Designing a nanobody against a ketosteroid isomerase-like protein

The starting design is a nanobody whose three binding loops all reach the target, a ketosteroid isomerase-like protein from Paraliobacillus. Structures and binding outcomes here are computed estimates that no experiment has checked.

Target sequence: MDKHIFFQQFNEALMKGDLSFILASVTDDVSWTMIGNDVIEGKDKLANVLGSMDHTMEYNVKLDHIIIQDLEAAVNGTIEVTTSLNELKTYGFCDIYLLNNKVDGKIKEIKSYVIQQ

Starting nanobody: QVQLVESGGGLVQAGGSLRLSCAVSGRISAVLRLGWFRQAPGKEREFVAGIRWESGTTYVADSAKGRFTISRDNAKNSVYLQMDSLKPEDTALYYCAASNNMYLQNPRDESDYNYWGQGTQVTVSS

Predicted structure:
Amino acid sequence: MDKHIFFQQFNEALMKGDLSFILASVTDDVSWTMIGNDVIEGKDKLANVLGSMDHTMEYNVKLDHIIIQDLEAAVNGTIEVTTSLNELKTYGFCDIYLLNNKVDGKIKEIKSYVIQQ
Amino acid sequence: QVQLVESGGGLVQAGGSLRLSCAVSGRISAVLRLGWFRQAPGKEREFVAGIRWESGTTYVADSAKGRFTISRDNAKNSVYLQMDSLKPEDTALYYCAASNNMYLQNPRDESDYNYWGQGTQVTVSS
């Protein structure tokens, strides 16, 4: 799969909660760091966090750039969250990805920089 | 899928101490953050202290700085709020809260927490 399409699909899966696609796309030892915030270590933890997300909230993401070099990628954009109390929260983000292989690689590491606007 | 049960509240004289406990059960592995909030009669619920599950990083409200300490006991799946030098204005119903949301990351904002306990009453007499 083209890496640009892969990162588009991965981010769409996050919005939709497509747990099957997300877990197939990461290594068993995946690390997802929200810089200055939370850390998710391992596929099992990631599955539990994503599997228990609140369905009463609405998530919308708009991707601005997908920049790919070798095993690394940067994806930035905006996330809008409508909370269960109907509050709109908007975040700017940049996610840095590391793949484990050049061909059919899985995500080994994500570092997310997320700022509420 | 996550249950939170607070305990350790009670009546204490000003200057005294209490230790609140929050027992976490259910899908514990989904939890990213825990926090303590409080609500005094006639007031809005406000942040007291918070902890990030994995890193152990803590946050304390300005009104409680130097007096309250939040901690986690991994073996007991519990979070504690040690409250020292208690004042009458600390009188409130204290709630434990948890979040599994990767995007709503403000430890001080109650709308970023999606699991709540029933609360434990703390009453500080003068």

Residues are numbered sequentially along each chain, without an antibody scheme. CDR1 lies along the target helix bearing Lys45, Asn48 and Val49, while CDR2 meets the target's Asn37, Asp38 and Lys45. CDR3 sets Met102, Tyr103 and Leu104 against a largely nonpolar surface and pairs Asp109 and Asp112 with the target's Lys89. Every mutation is in the nanobody and is judged against the best design so far.

What follows from changing Asn100 to Asp, Tyr103 to Lys and Asn114 to His, all in CDR3? The result is a large predicted loss, and the mutations are dropped. Asn100 originally hydrogen-bonds to the target's Ser52, Tyr103 rests against its Met53, Tyr59 and Ile79, and Asn114 only grazes its Asp54. The mutant cannot be placed reliably, so its contacts are unknown. A charge among nonpolar groups may be costly, but no single mutation can be blamed.

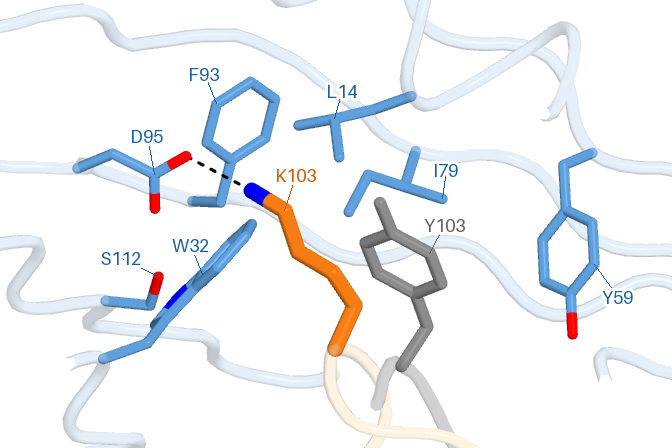
Tyr103 to Lys near the target's Trp32, Tyr59 and Ile79, with the old side chain gray, the new one orange and target residues blue. Only one of the repeated predictions is pictured each time, with dashes for its possible hydrogen bonds; a bond that most other predictions lack is treated as absent in the text.

How does Gln105 to Ile in CDR3 fare? It is predicted to be neutral, and Gln stays. Gln touches the target's Met34 and hydrogen-bonds to its Asn37, whereas Ile lies against Asn37 and Val114. The nanobody's Tyr59 also gains a hydrogen bond to the backbone of target Gly36. The new contacts may roughly offset the lost ones.

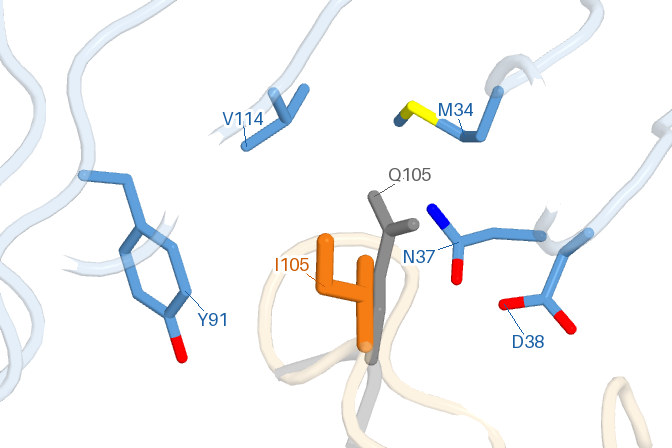
Gln105 to Ile beside the target's Met34, Asn37 and Val114.

What about Leu104 to Ile, Gln105 to Glu and Ser111 to Asn together in CDR3? The combination is predicted to be damaging and is discarded. Leu104 sits against the target's Met57, Val81 and Tyr91, Gln105 hydrogen-bonds to its Asn37, and Ser111 to its Glu87 and Lys89. With no dependable model of the mutant complex, the cause remains open.

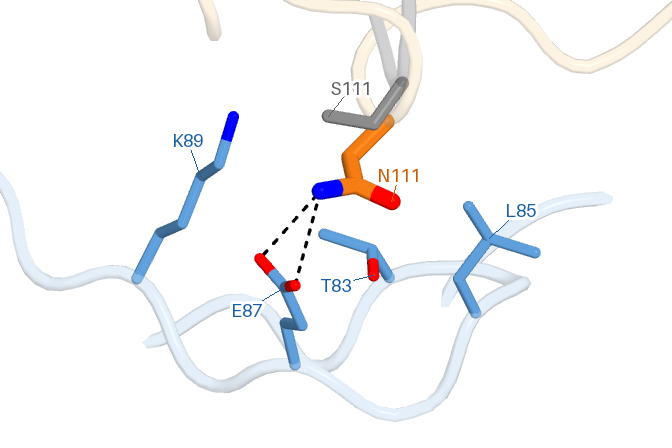
Ser111 to Asn near the target's Glu87 and Lys89.

Does Asp109 to Glu in CDR3 make a difference? It is predicted to be tolerated, without a gain, so Asp remains. Either acid forms a salt bridge with the target's Lys89. The nanobody shifts, however, losing CDR1 hydrogen bonds to the target's Lys45 and Asn48 while gaining others to Asn37 and the Gly36 backbone.

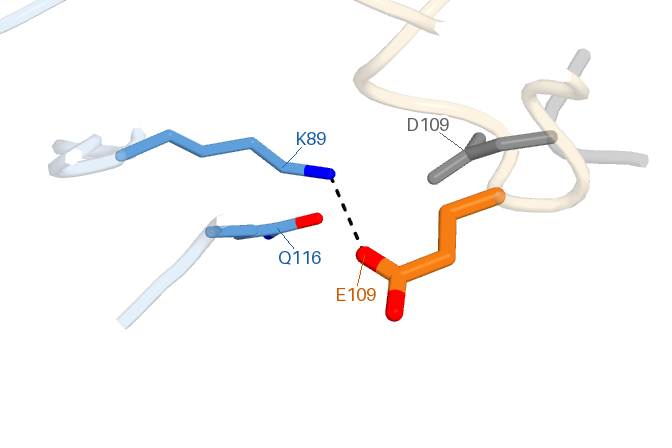
Asp109 to Glu near the target's Lys89 and Gln116.

What comes of Arg33 to Lys in CDR1, Ser55 to Asp in CDR2 and Tyr103 to Met in CDR3? The set is predicted to be advantageous and becomes the best design so far. Lys33 keeps the salt bridge to the target's Asp38 and adds a hydrogen bond to its Asn37, while position 55 makes no lasting contact either way. Met103 retains the tyrosine's partners and also reaches the target's Met15, perhaps because a flexible nonpolar chain fits this patch well. The nanobody's Arg52 also rearranges, giving up its own bridge to Asp38. Credit cannot be divided among the mutations.

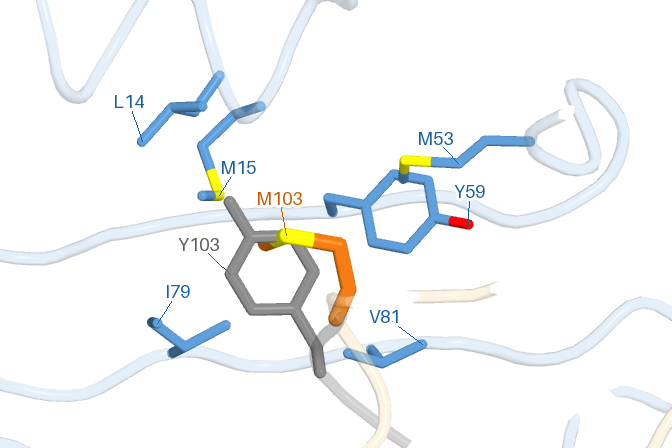
Tyr103 to Met among the target's Met15, Met53, Tyr59 and Ile79.

What happens with Met103 to Arg? The variant is inferior by the score, and Met is kept. Arg still touches the target's Tyr59 and Ile79 and finds a salt bridge with its Asp95, but leaves Met15 and Met53. The nanobody's Asn106 and Pro107 lose contacts too. The ion pair apparently cannot repay the cost of bringing charge into a nonpolar site.

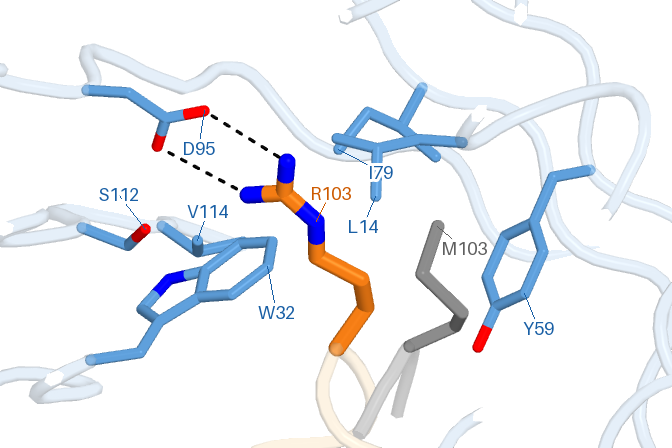
Met103 to Arg near the target's Tyr59, Ile79 and Asp95.

How does the design respond to Val31 to His in CDR1? The mutation is predicted to be strongly deleterious and is rejected. The Val31 backbone hydrogen-bonds to the target's Lys45, whereas His touches Val49 instead. The nanobody shifts, and its Ser29 also loses its backbone bond to Lys45. The larger ring probably displaces the loop along the helix.

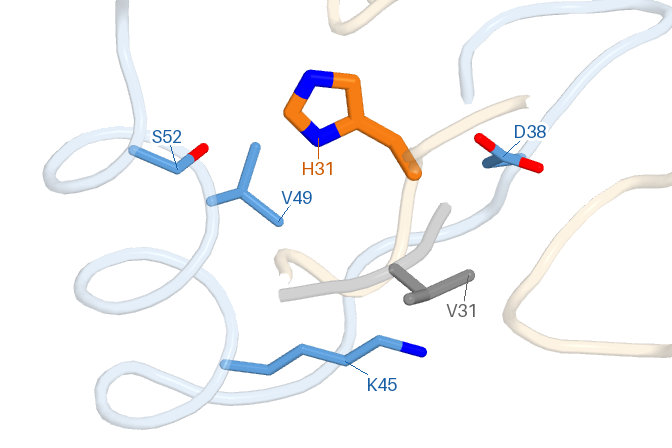
Val31 to His near the target's Lys45 and Val49.

What does Tyr59 to Lys in CDR2 do? It brings a predicted gain and is carried forward. The nanobody's tyrosine only brushes the target's Gly36 and Asn37, while Lys hydrogen-bonds to the Gly36 backbone, and Gln105 settles against Asn37. A flexible hydrogen-bond donor plausibly suits this loop, though a similar bond from tyrosine accompanied no net gain in the Gln105 to Ile trial.

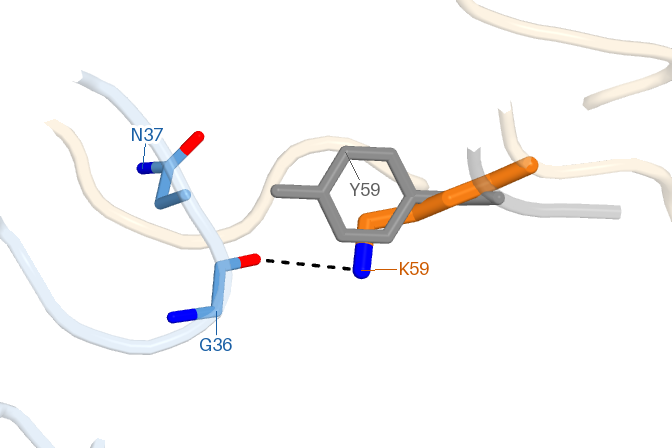
Nanobody Tyr59 to Lys beside the target's Gly36 and Asn37.

With Lys59 in place, how does Met103 to Arg fare? It is predicted to be severely damaging, so Met stays. Arg remains against the target's Met53 and Tyr59 and hydrogen-bonds to its Leu14 backbone, but loses Met15. Again the nanobody's Asn106 lets go of target Gln116. Both arginine trials suggest that a polar partner is a poor substitute for nonpolar fit here.

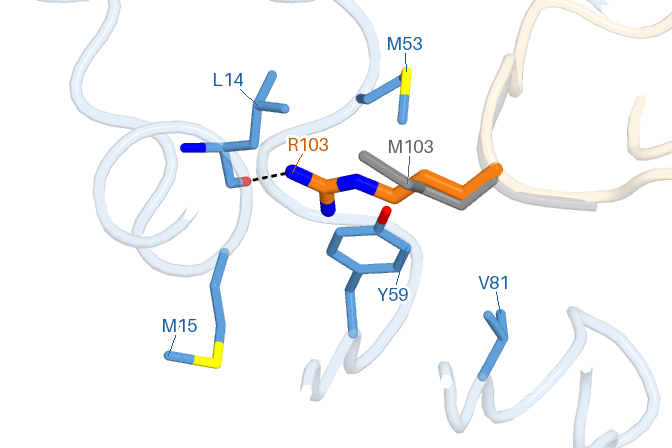
Met103 to Arg near the target's Leu14, Met15, Met53 and Tyr59.

What is the effect of Ser29 to Leu in CDR1? A loss is predicted, and Ser is retained. Both residues touch the target's Asn48 and bond to its Lys45 through their backbone, and the nanobody's Arg27 even gains a hydrogen bond to Asn48. The contacts do not explain this result.

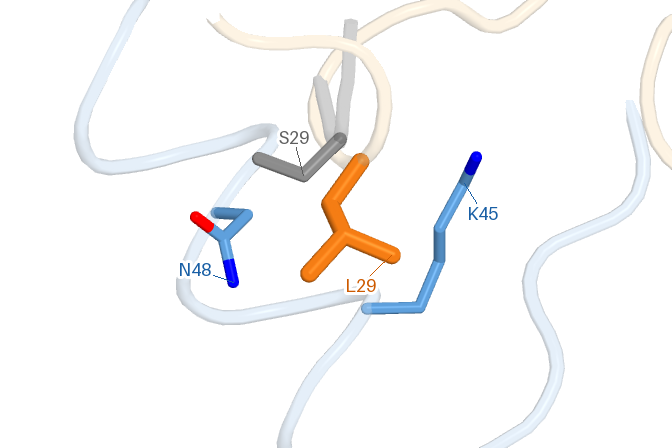
Ser29 to Leu beside the target's Lys45 and Asn48.

Where does Pro107 to Gln in CDR3 lead? It gives a large predicted loss and is set aside. Proline rests against the target's Asn37, whereas Gln scarcely reaches Gly36 or Asn37. The nanobody's Lys33 loses its hydrogen bond to Asn37, although the Gln105 backbone gains one. Proline's rigid ring may both supply contact and hold the loop in shape.

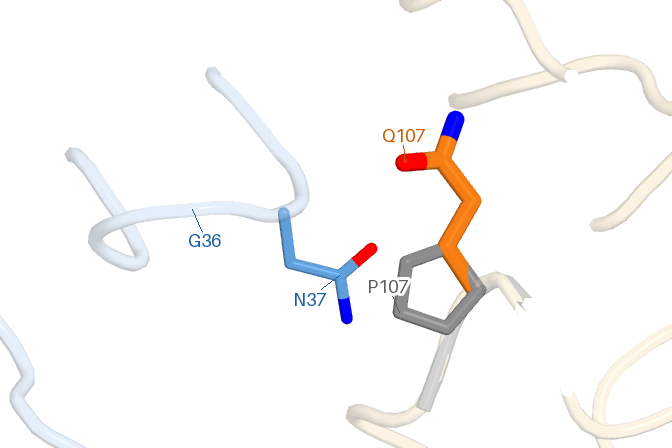
Pro107 to Gln beside the target's Gly36 and Asn37.

Does Ala30 to Gln in CDR1 change anything? It is predicted to be neutral, so Ala remains. Ala touches the target's Asn48, while the longer Gln reaches its Ser52, which the nanobody's Arg27 then leaves. Contacts seem merely to be exchanged along the helix.

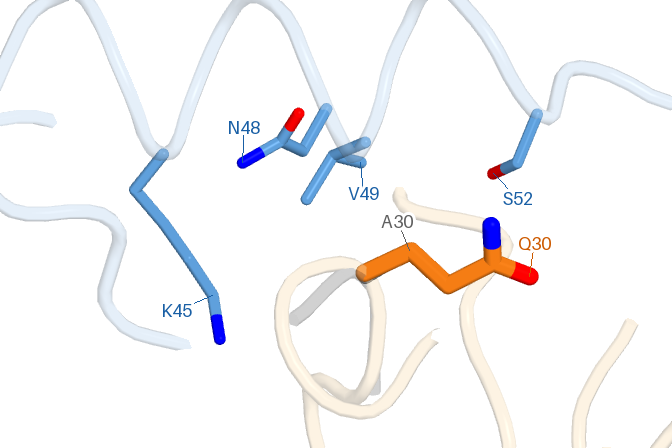
Ala30 to Gln near the target's Asn48 and Ser52.

And Leu32 to Arg, also in CDR1? This variant is far inferior by the score and is dropped. Leu fits against the target's Asp38, Ile40 and Val49. Arg forms a salt bridge with Asp38 and keeps Val49, but leaves Ile40, and the nanobody's Ser29 and Val31 lose their backbone bonds to target Lys45. As with Val31 to His, a larger side chain appears to unseat the loop.

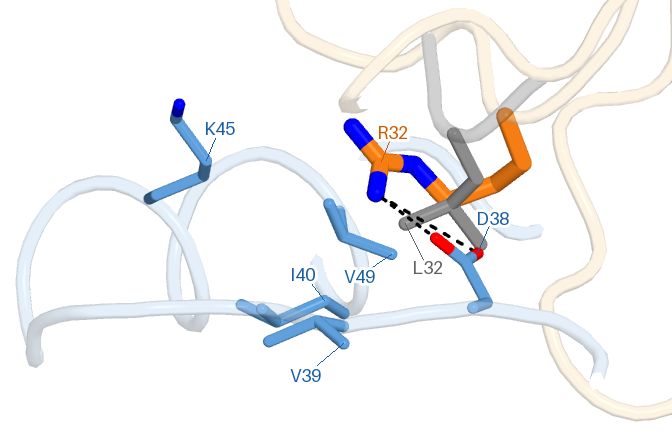
Leu32 to Arg among the target's Asp38, Ile40 and Val49.

What results from Arg52 to Leu and Lys59 to Gly in CDR2, with Ser111 to Glu in CDR3? Together they are predicted to be deleterious, and none is kept. Leu52 touches the target's Asn37 and Asp38 but lacks arginine's hydrogen bond to the Asn37 backbone, and Gly59 loses the bond to target Gly36. Glu111 replaces a hydrogen bond to the target's Lys89 with a salt bridge, yet sits near the like-charged Glu87. Lost bonds and repulsion could each contribute.

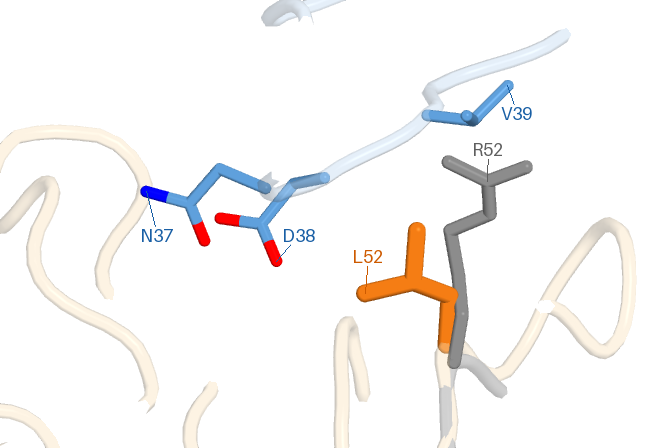
Arg52 to Leu beside the target's Asn37, Asp38 and Val39.

How does Asn106 to Ser in CDR3 turn out? It is predicted to be beneficial and is adopted. Asn hydrogen-bonds to the target's Gln116, while Ser bonds to both Gln116 and Tyr91. The nanobody's Gln105 gains a hydrogen bond to target Asp38, though Lys33 loses its bond to Asn37. The shorter polar side chain may let the loop sit more snugly.

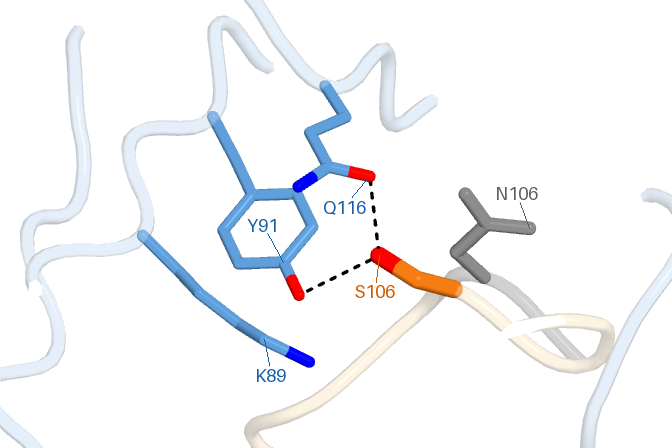
Asn106 to Ser near the target's Tyr91 and Gln116.

The best design overall carries Arg33 to Lys, Ser55 to Asp, Tyr59 to Lys, Tyr103 to Met and Asn106 to Ser. It is far superior to the start by the score, and its interface is modeled with confidence.

Final nanobody: QVQLVESGGGLVQAGGSLRLSCAVSGRISAVLKLGWFRQAPGKEREFVAGIRWEDGTTKVADSAKGRFTISRDNAKNSVYLQMDSLKPEDTALYYCAASNNMMLQSPRDESDYNYWGQGTQVTVSS

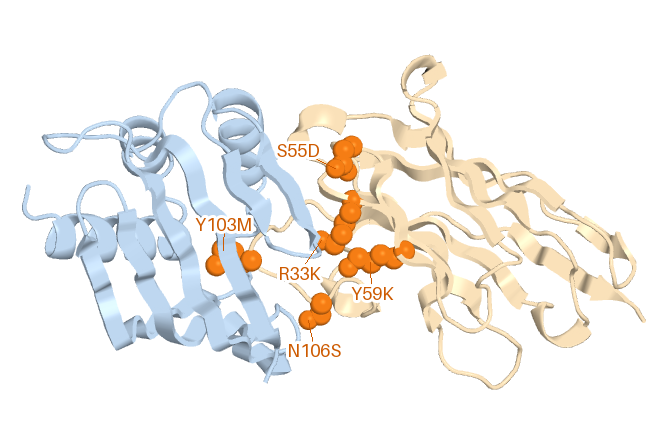
The final complex, with the target pale blue, the nanobody pale orange and side chains that differ from the start as orange spheres.

For this target, the predictions favor a nonpolar center in CDR3. Met103 meets the target's Met15, Met53, Tyr59 and Ile79, flanked by Met102 and Leu104, neither of which was varied alone. In CDR1 they favor Ser29, Val31 and a nonpolar Leu32, with the loop's backbone bonded to the target's Lys45.

Around that center, the predictions favor well-placed polar groups: Lys59 and Arg52 toward the backbone of target Gly36 and Asn37, a positive residue at 33 for target Asp38, a small Ser106 for target Tyr91 and Gln116, and an acid at 109 for target Lys89. Pro107 is best retained, while positions 30 and 105 allow some variation. The changes to avoid are positive charge at 103 and larger side chains at 29, 31 or 32. A new salt bridge is no assurance of a predicted gain when it displaces nonpolar contacts or backbone hydrogen bonds.